# Designing a helical minibinder against an EfeO-type cupredoxin-like protein

An arginine stands out among the mostly nonpolar side chains of this binding site, its charged tip extending from a strand near two loop phenylalanines. The target is an EfeO-type cupredoxin-like domain-containing protein from Streptomycetaceae, and the binder is an 85-residue miniprotein. All structures and binding effects here are computed predictions, not experimental findings.

Target sequence: MRPPTRLTRAGGALLLAATLSACLSSYLGPAPSESSSAAPPSSPGPGPSSPTGSTAAGTVTIRNFLFQPANLTVGPGAVVTVTNADTVEHTLTAQDRSFDTGPITPGGTATFEAPTQPGAYSYLCTLHHFMRGILTVA

Starting binder: DEEKFRRKMELMIEFEEKLERLVEAGELNEETMEELADWFIENAREIGDKEQFIKYFEHMIVIEKDNPKVKKMYELVKEKLEKLQ

Here is the predicted structure of the unmutated complex.
């Protein structure tokens, strides 16, 4: 049986607009993001990231066949940590292949770097294709 | 347990495969949505732990917010799960 086109709207179709190459100039100039503005400048103590568009870290937890949160927003190039809280292996793999953790063992953790080009990136688990999530780079 | 976790995984895989077939064939409509939802509910009742299934469908409604037919499919199953004893 062929995989169908998409249950989702065109998996990454939302993101067709993200066509041009990222500015490889990276973010040396623009985002000194000293703006600690996030809603409480909730000093990200240990866990939560600072979502102010810097390279703020983000966390995805895999539990009960779900990527939590369903749509994580991070800054360009942010390091995203993925923790597998299930008892089976999972991956977090972009549909456009721009990031992929590979297999994450039960209880394990992996990281990946978010794309530098802003936009929404659909991803799934390659071992359990029904498991999907969205990474939004902003 | 582990066995319940595996059974939930298998059910969700099968649900998504059936849904994909309907979408690919252009056959996702009110009647087929109801049939798929009823099939899912019957299997989910046997496994138990409906709160976890509800969370799954809440998640997928977010994922599919821009796909009205598929979003409605997930909403229908969620609604039926919420009424489940």
């Amino acid at each position: 049986m062929r995989p169908p086109t998409r249950l989702t709207r065109a998996g990454g179709a939302l993101l067709l607009a993200a066509t041009l190459s990222a500015c490889l100039s990276s973010y040396l100039g623009p985002a000194p993001s000293e703006s600690s503005s996030a809603a409480p400048p909730s000093s990200p103590g240990p866990g939560p990231s600072s979502p102010t568009g810097s390279t703020a870290a983000g966390t995805v937890t895999i539990r009960n066949f779900l990527f939590q949160p369903a749509n994580l927003t991070v800054g360009p190039g942010a390091v995203v940590t993925v923790t597998n809280a299930d008892t089976v292996e999972h991956t977090l793999t972009a549909q456009d292949r721009s990031f992929d953790t590979g297999p994450i063992t039960p209880g394990g953790t992996a990281t990946f770097e978010a794309p530098t080009q802003p936009g929404a990136y659909s991803y799934l688990c390659t071992l359990h294709h029904f498991m999907r999530g969205i990474l939004t780079v902003a | 347990d582990e066995e319940k976790f595996r059974r939930k995984m298998e059910l969700m895989i099968e649900f998504e495969e059936k849904l994909e077939r309907l979408v690919e064939a252009g056959e996702l409509n009110e009647e087929t949505m109801e049939e798929l939802a009823d099939w899912f509910i019957e299997n989910a009742r046997e496994i138990g732990d409906k709160e976890q299934f509800i969370k799954y469908f809440e998640h997928m409604i977010v994922i599919e917010k821009d796909n009205p037919k598929v979003k409605k499919m997930y909403e229908l199953v969620k609604e039926k799960l919420e009424k489940l004893q």

Binder helix 1 covers target Phe65 and Phe130 with Phe5, Met9, Met12 and Ile13. On binder helix 3, Tyr56, His59, Val62 and Ile63 span a patch that includes target Leu66, Ala70 and Ile134, while Glu64 forms a salt bridge with the target's arginine, Arg132.

Each design is made from the parent sequence, meaning the best so far. Residues belong to the binder unless marked as the target's.

## Helix 1 and the middle of helix 3

Design 1 combines Ile13Tyr, Glu24Ala and Met60Ser. Bottom line: predicted binding is about the same. Tyr13 keeps the isoleucine's contact with target Phe130, reaches target His128 and hydrogen-bonds to the backbone of target Leu127. Positions 24 and 60 give up marginal contacts, the binder shifts, and Glu64 loses its salt bridge. Gains and losses may cancel, and the changes are not kept.

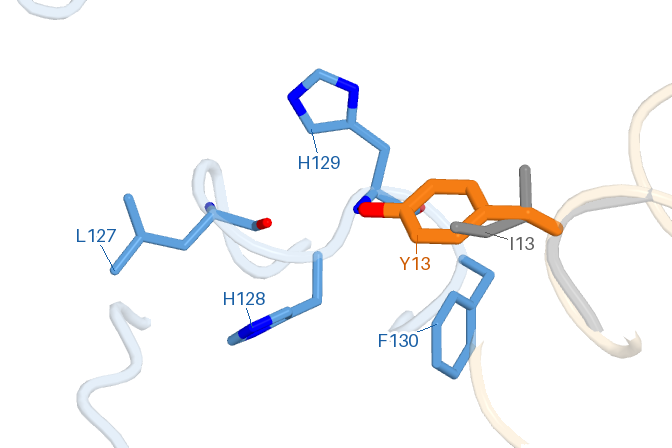
Ile13Tyr near target Leu127, His128 and Phe130, with the old binder laid onto the new pose, the old side chain gray, the new one orange and target residues blue. Each close-up shows one of several predicted models, with close polar atoms joined by dashes; the text goes by what most predictions agree on, which may be fewer bonds.

Design 2, Glu20Met with His59Trp, versus the parent sequence: a large predicted advantage to the parent. No reliable bound arrangement emerges. Glu20 has no lasting contact in the parent, whereas His59 nestles against target Leu66, Phe67 and Ala70 and hydrogen-bonds to the backbone of target Phe67 and Arg132. A bulky indole probably cannot reproduce that geometry, although its effect is not isolated.

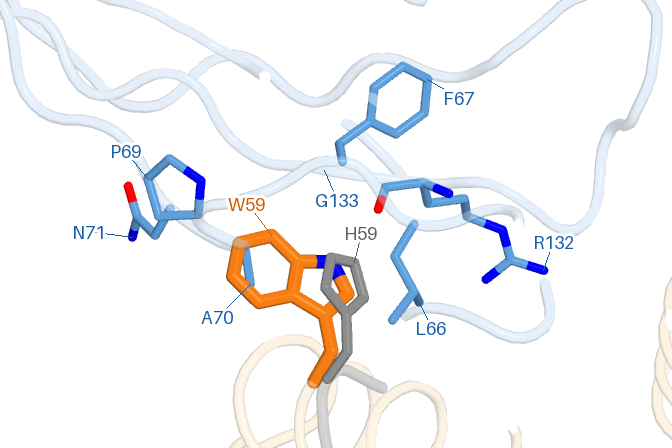
His59Trp laid onto the earlier pose, among target Leu66, Phe67, Ala70 and Arg132.

Design 3, the Met60Gln and Glu64Met variant, shows reduced predicted binding. Its placement on the target is uncertain. In the parent, Met60 only grazes target Phe130 and Arg132, while Glu64 pairs with that arginine. Methionine cannot supply the negative charge, a plausible cause, though either change could contribute.

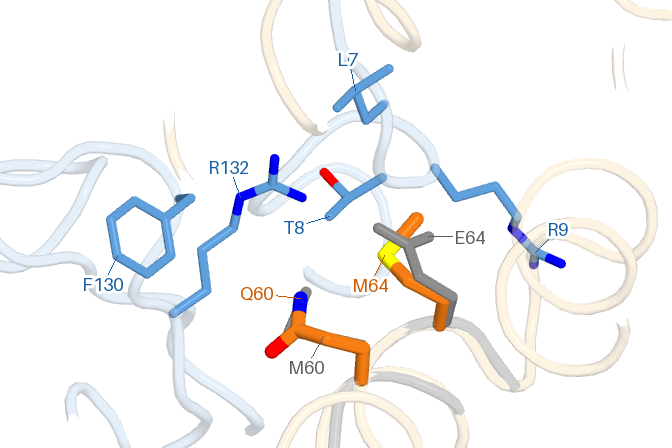
Glu64Met and Met60Gln laid onto the earlier pose, with target Leu7, Arg9, Phe130 and Arg132.

## The interface margins on helices 1 and 4

Design 4, Arg21Lys, is likely a wash. The binder moves, but neither side chain at this helix 1 position holds a target contact, and the positive charge is conserved. The starting sequence remains the parent.

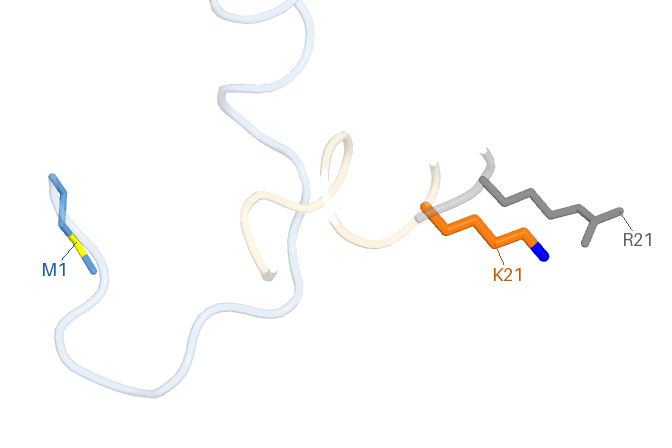
Arg21Lys, shown with target Met1.

The bottom line on design 5, Val70Lys, is improved predicted binding. The valine on helix 4 has no persistent contact, and the lysine sits near target Arg132, where like charges should repel. The binder repositions, but the contacts do not explain the gain. Lys70 is carried forward.

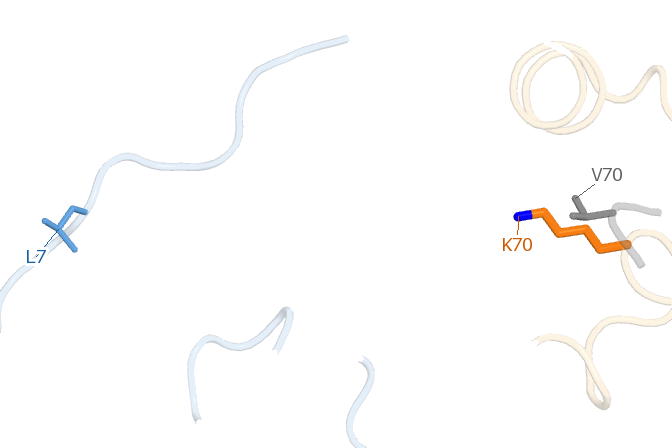
Val70Lys, shown with target Leu7.

## Helix 3 along the target strands

Design 6 sets Ile63Gly against the parent sequence, and the prediction strongly favors the parent. Ile63 rests on target Ala70, Arg132, Gly133 and Ile134; with glycine, the binder finds no well-defined position. Removing the side chain probably empties this patch, and glycine may also loosen the helix.

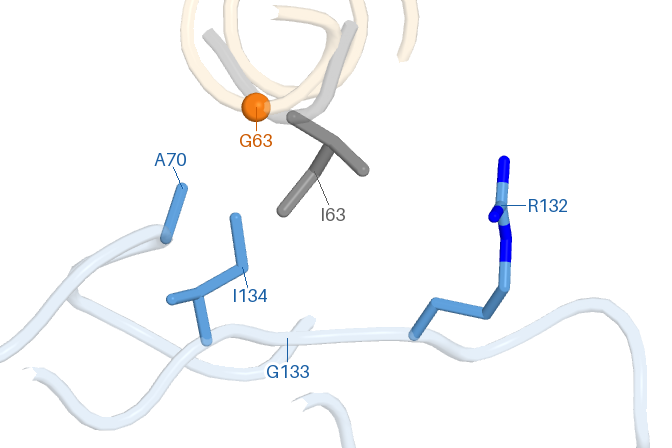
Ile63Gly laid onto the earlier pose, facing target Ala70, Arg132, Gly133 and Ile134.

Design 7, carrying Lys55Ser, Tyr56Phe and Ile63Trp, shows greatly reduced binding in the model. The complex is too uncertain to assign new contacts. The changes shorten a side chain that skims target Leu66, remove the hydroxyl from a ring lying on target Leu66 and Phe130, and enlarge position 63. Tryptophan may crowd the strand, but the effects cannot be separated.

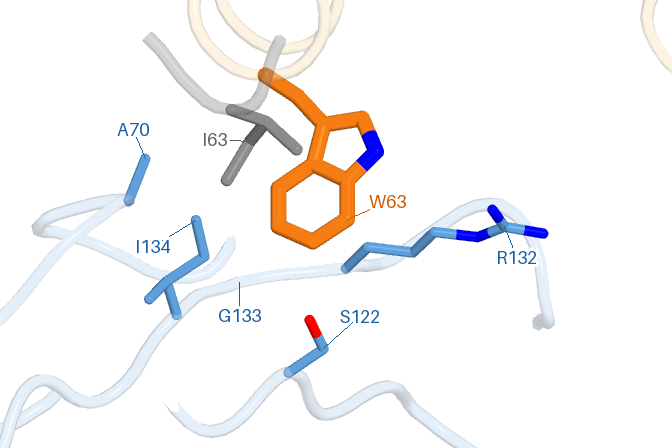
Ile63Trp with target Ala70, Ser122, Arg132, Gly133 and Ile134.

Design 8, with Tyr56Trp, Met60Leu and Glu64Ala, is likely a major setback. Again there is no dependable docking. Met60 has only a faint contact with target Arg132 to lose, so the likelier causes are an oversized ring against target Leu66 and Phe130 and the removal of the Glu64 salt bridge.

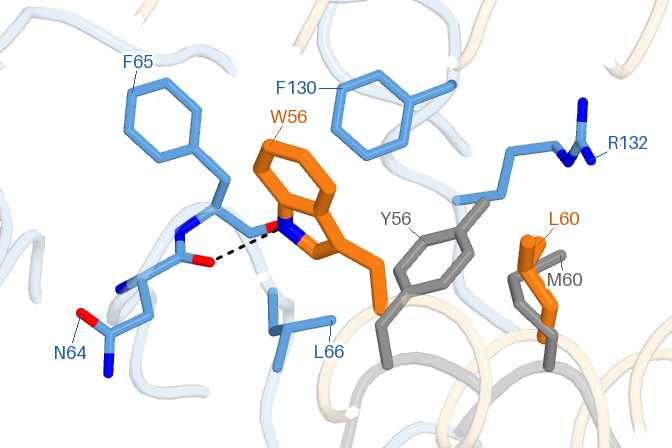
Tyr56Trp and Met60Leu near target Phe65, Leu66, Phe130 and Arg132.

Design 9 pairs Tyr56His with Met60Glu. Bottom line: poorer predicted binding. His56 still meets target Leu66 and Phe130, and Glu60 turns a glancing contact with target Arg132 into a salt bridge. However, Met12 comes off target Phe130, and His59 loses its packing against target Phe67. The new charge pair apparently does not make up for the looser fit.

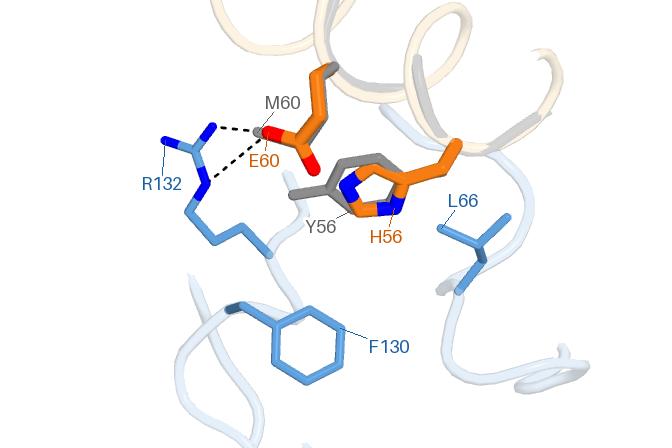
Tyr56His and Met60Glu beside target Leu66, Phe130 and Arg132.

## Around target Phe65 and Leu66

Design 10, Phe5Gln with Lys55Gln, versus the parent sequence: predicted advantage to the variant. Gln5 lies against target Phe65 as the phenylalanine does, so this contact does not require an aromatic ring. The binder shifts, and Gln55 brushes target Asn64 as well as Leu66. These modest differences do not reveal which change helps. Both are kept.

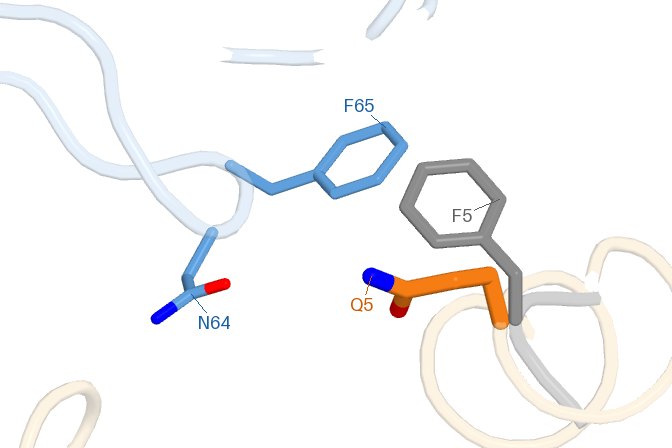
Phe5Gln near target Asn64 and Phe65, with the old binder laid onto the new pose.

## The strand patch and its neighboring loops

Design 11, the Gln55Lys and Ile63Gly variant, shows sharply reduced predicted binding. It has no convincing placement. Position 55, only lightly engaged, returns to its original residue, while position 63 again loses the side chain covering target Ala70 and Arg132 through Ile134. Design 6 suggests that the glycine is enough to explain the drop.

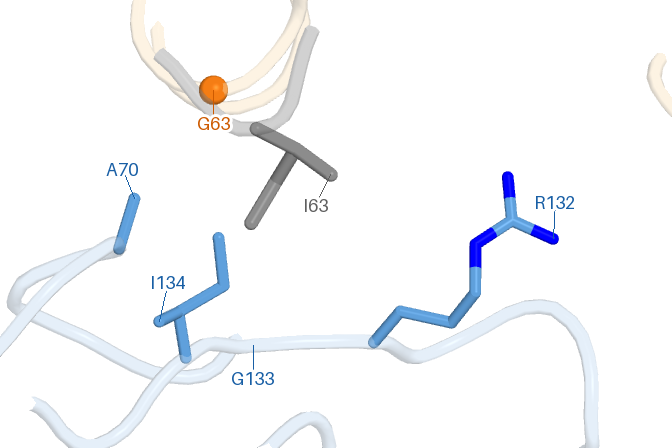
Ile63Gly opposite target Ala70, Arg132, Gly133 and Ile134.

Design 12, Ile63Met, is likely a large step backward. Of the isoleucine's partners, methionine retains only target Arg132. The binder shifts, bringing Glu16 onto target Phe130 and taking Met9 off it, and His59 loses both its packing and its hydrogen bond to target Phe67. Hydrophobicity alone seems insufficient at position 63; a compact, branched shape may help seat the helix.

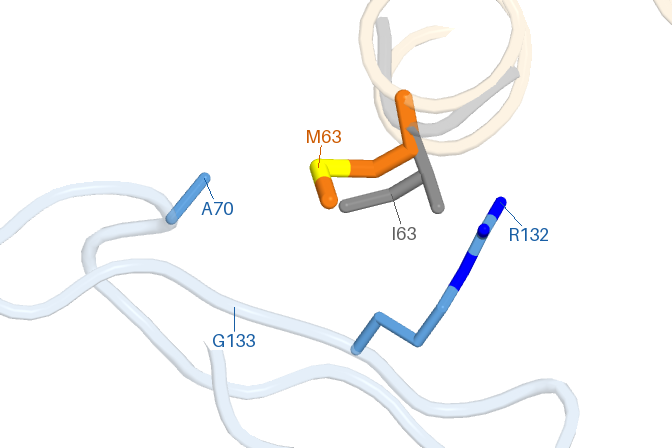
Ile63Met with target Ala70, Arg132 and Gly133, the old binder laid onto the new pose.

For design 13, with Tyr56Met, His59Ser and Val62Leu, the bottom line is much poorer predicted binding. Met56 touches target Leu66 as well as Phe130, but Ser59 preserves only the histidine's hydrogen bond to the backbone of target Arg132. In the shifted complex, positions 62 and 63 both leave target Ala70, and the Glu64 salt bridge breaks. Together the changes appear to unseat helix 3.

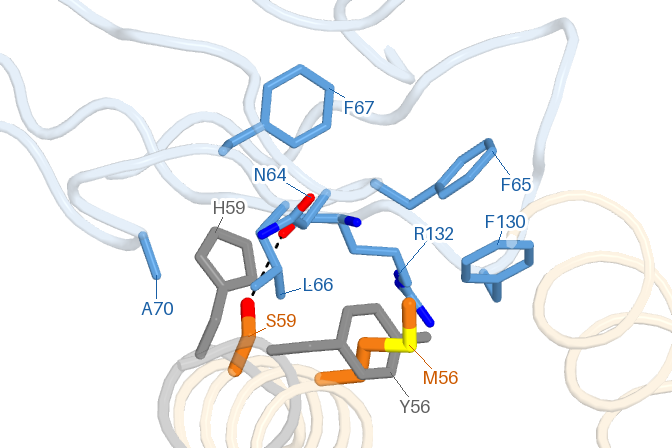
His59Ser and Tyr56Met among target Leu66, Phe67, Ala70, Phe130 and Arg132.

Design 14 puts Gln5Leu, Met9Tyr and His59Gly against the parent sequence, with a wide predicted advantage to the parent. Leu5 and Tyr9 maintain contact with target Phe65, but position 9 loses target Phe130. Gly59 merely grazes target Ala70, and the histidine's hydrogen bonds vanish. This fits an anchoring role for His59, although it is never changed alone.

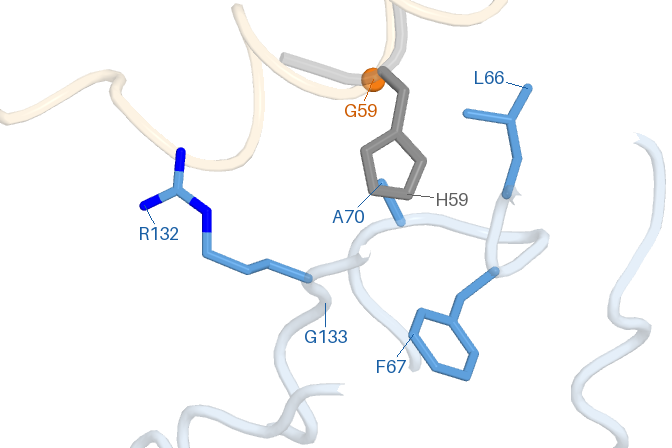
His59Gly with target Leu66, Phe67, Ala70, Arg132 and Gly133.

Design 15, carrying Met9Glu, Gln55Met and Ile63Val, shows improved predicted binding. Glu9 keeps the methionine's contacts with target Phe65 and Phe130, presumably through its methylene groups. As the binder shifts, Met55 settles onto target Leu66, a nonpolar partner that glutamine only skims. Val63 covers less than isoleucine but holds target Arg132 and Ile134, and it retains the beta branch that glycine, tryptophan and methionine lack. No single change can take the credit, and all three carry forward.

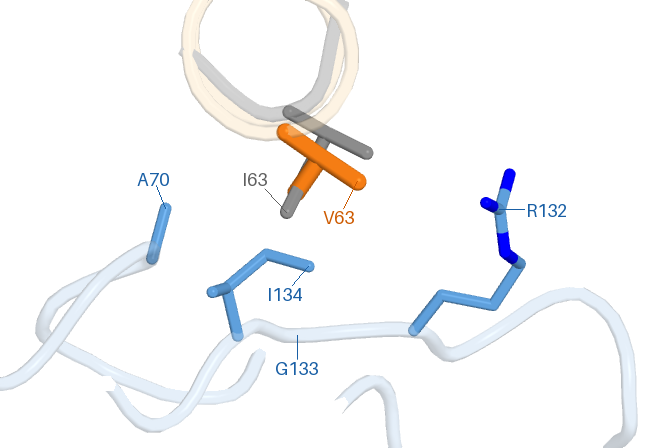
Ile63Val facing target Ala70, Arg132, Gly133 and Ile134.

## Around target Phe130

Design 16, Tyr56Met, is likely a setback. Either side chain contacts target Leu66, and the variant even gains a Glu16 salt bridge and a Tyr74 hydrogen bond to target Arg132. The contacts do not account for the loss, though a rigid ring may fill this space better than a flexible chain. Tyr56 stays.

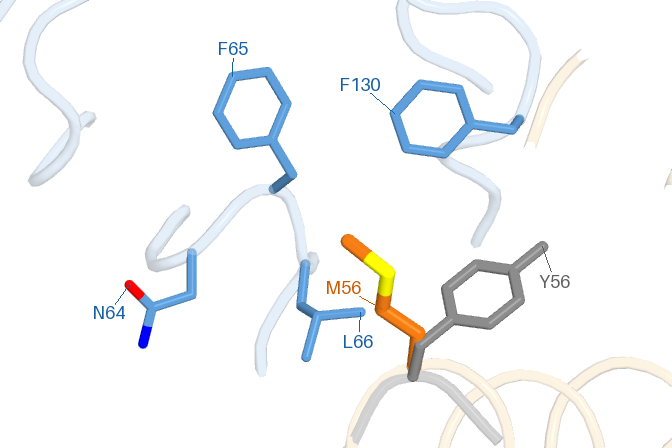
Tyr56Met near target Asn64, Phe65, Leu66 and Phe130.

Bottom line on design 17, Ile13Lys: improved predicted binding. Lysine makes only slight contact with target Phe130, where isoleucine sits against the ring, and Tyr74 on helix 4 gains a hydrogen bond to target Arg132. The benefit may be indirect, although design 16 shows that this bond does not guarantee a gain. Lys13 is kept.

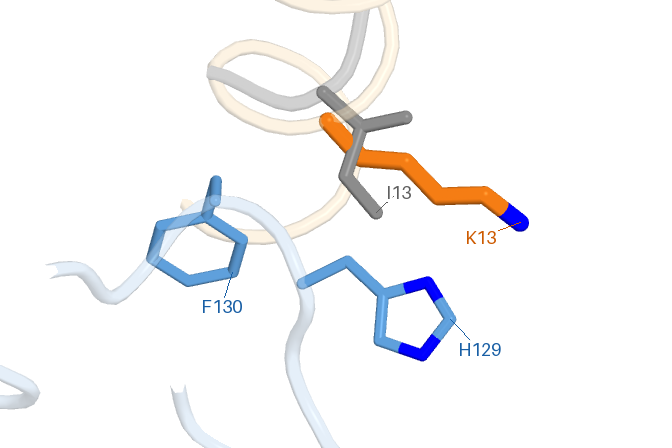
Ile13Lys beside target His129 and Phe130.

## The whole interface

Design 17 is the best overall, with a confidently modelled interface and far better predicted binding than the start. It differs from the starting sequence by Phe5Gln, Met9Glu, Ile13Lys, Lys55Met, Ile63Val and Val70Lys.

Final binder: DEEKQRRKEELMKEFEEKLERLVEAGELNEETMEELADWFIENAREIGDKEQFIMYFEHMIVVEKDNPKKKKMYELVKEKLEKLQ

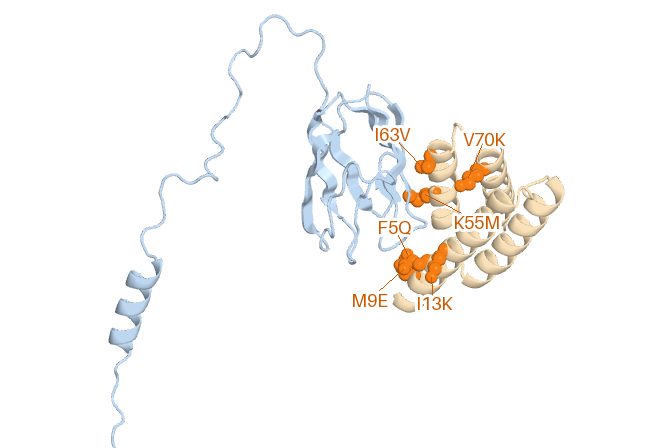
The final complex, with the target pale blue, the binder pale orange and side chains that differ from the start as orange spheres.

The predictions favor a closely fitted helix 3. That means histidine at 59, hydrogen-bonded to the backbone of target Phe67 and Arg132, and a beta-branched valine or isoleucine at 63 against target Arg132 and Ile134. Tyrosine is preferred at 56, where in the final complex it lies on target Leu66 and Phe130 and hydrogen-bonds to the latter's backbone. Met55 and Val62 add nonpolar cover for target Leu66 and Ala70, respectively.

Helix 1 appears more tolerant. With Met12 on target Phe130, it accepts long polar or charged side chains at 5, 9 and 13 beside the target's phenylalanines. Around target Arg132, the favored design places acidic Glu16 and Glu64 and hydrogen-bonding Tyr74, along with Lys70, whose predicted benefit remains unexplained.

The predictions argue directly against glycine or methionine at 63 and methionine at 56. From combined changes only, they also discourage tryptophan at 56 or 63, replacing His59 and removing the charge of Glu64.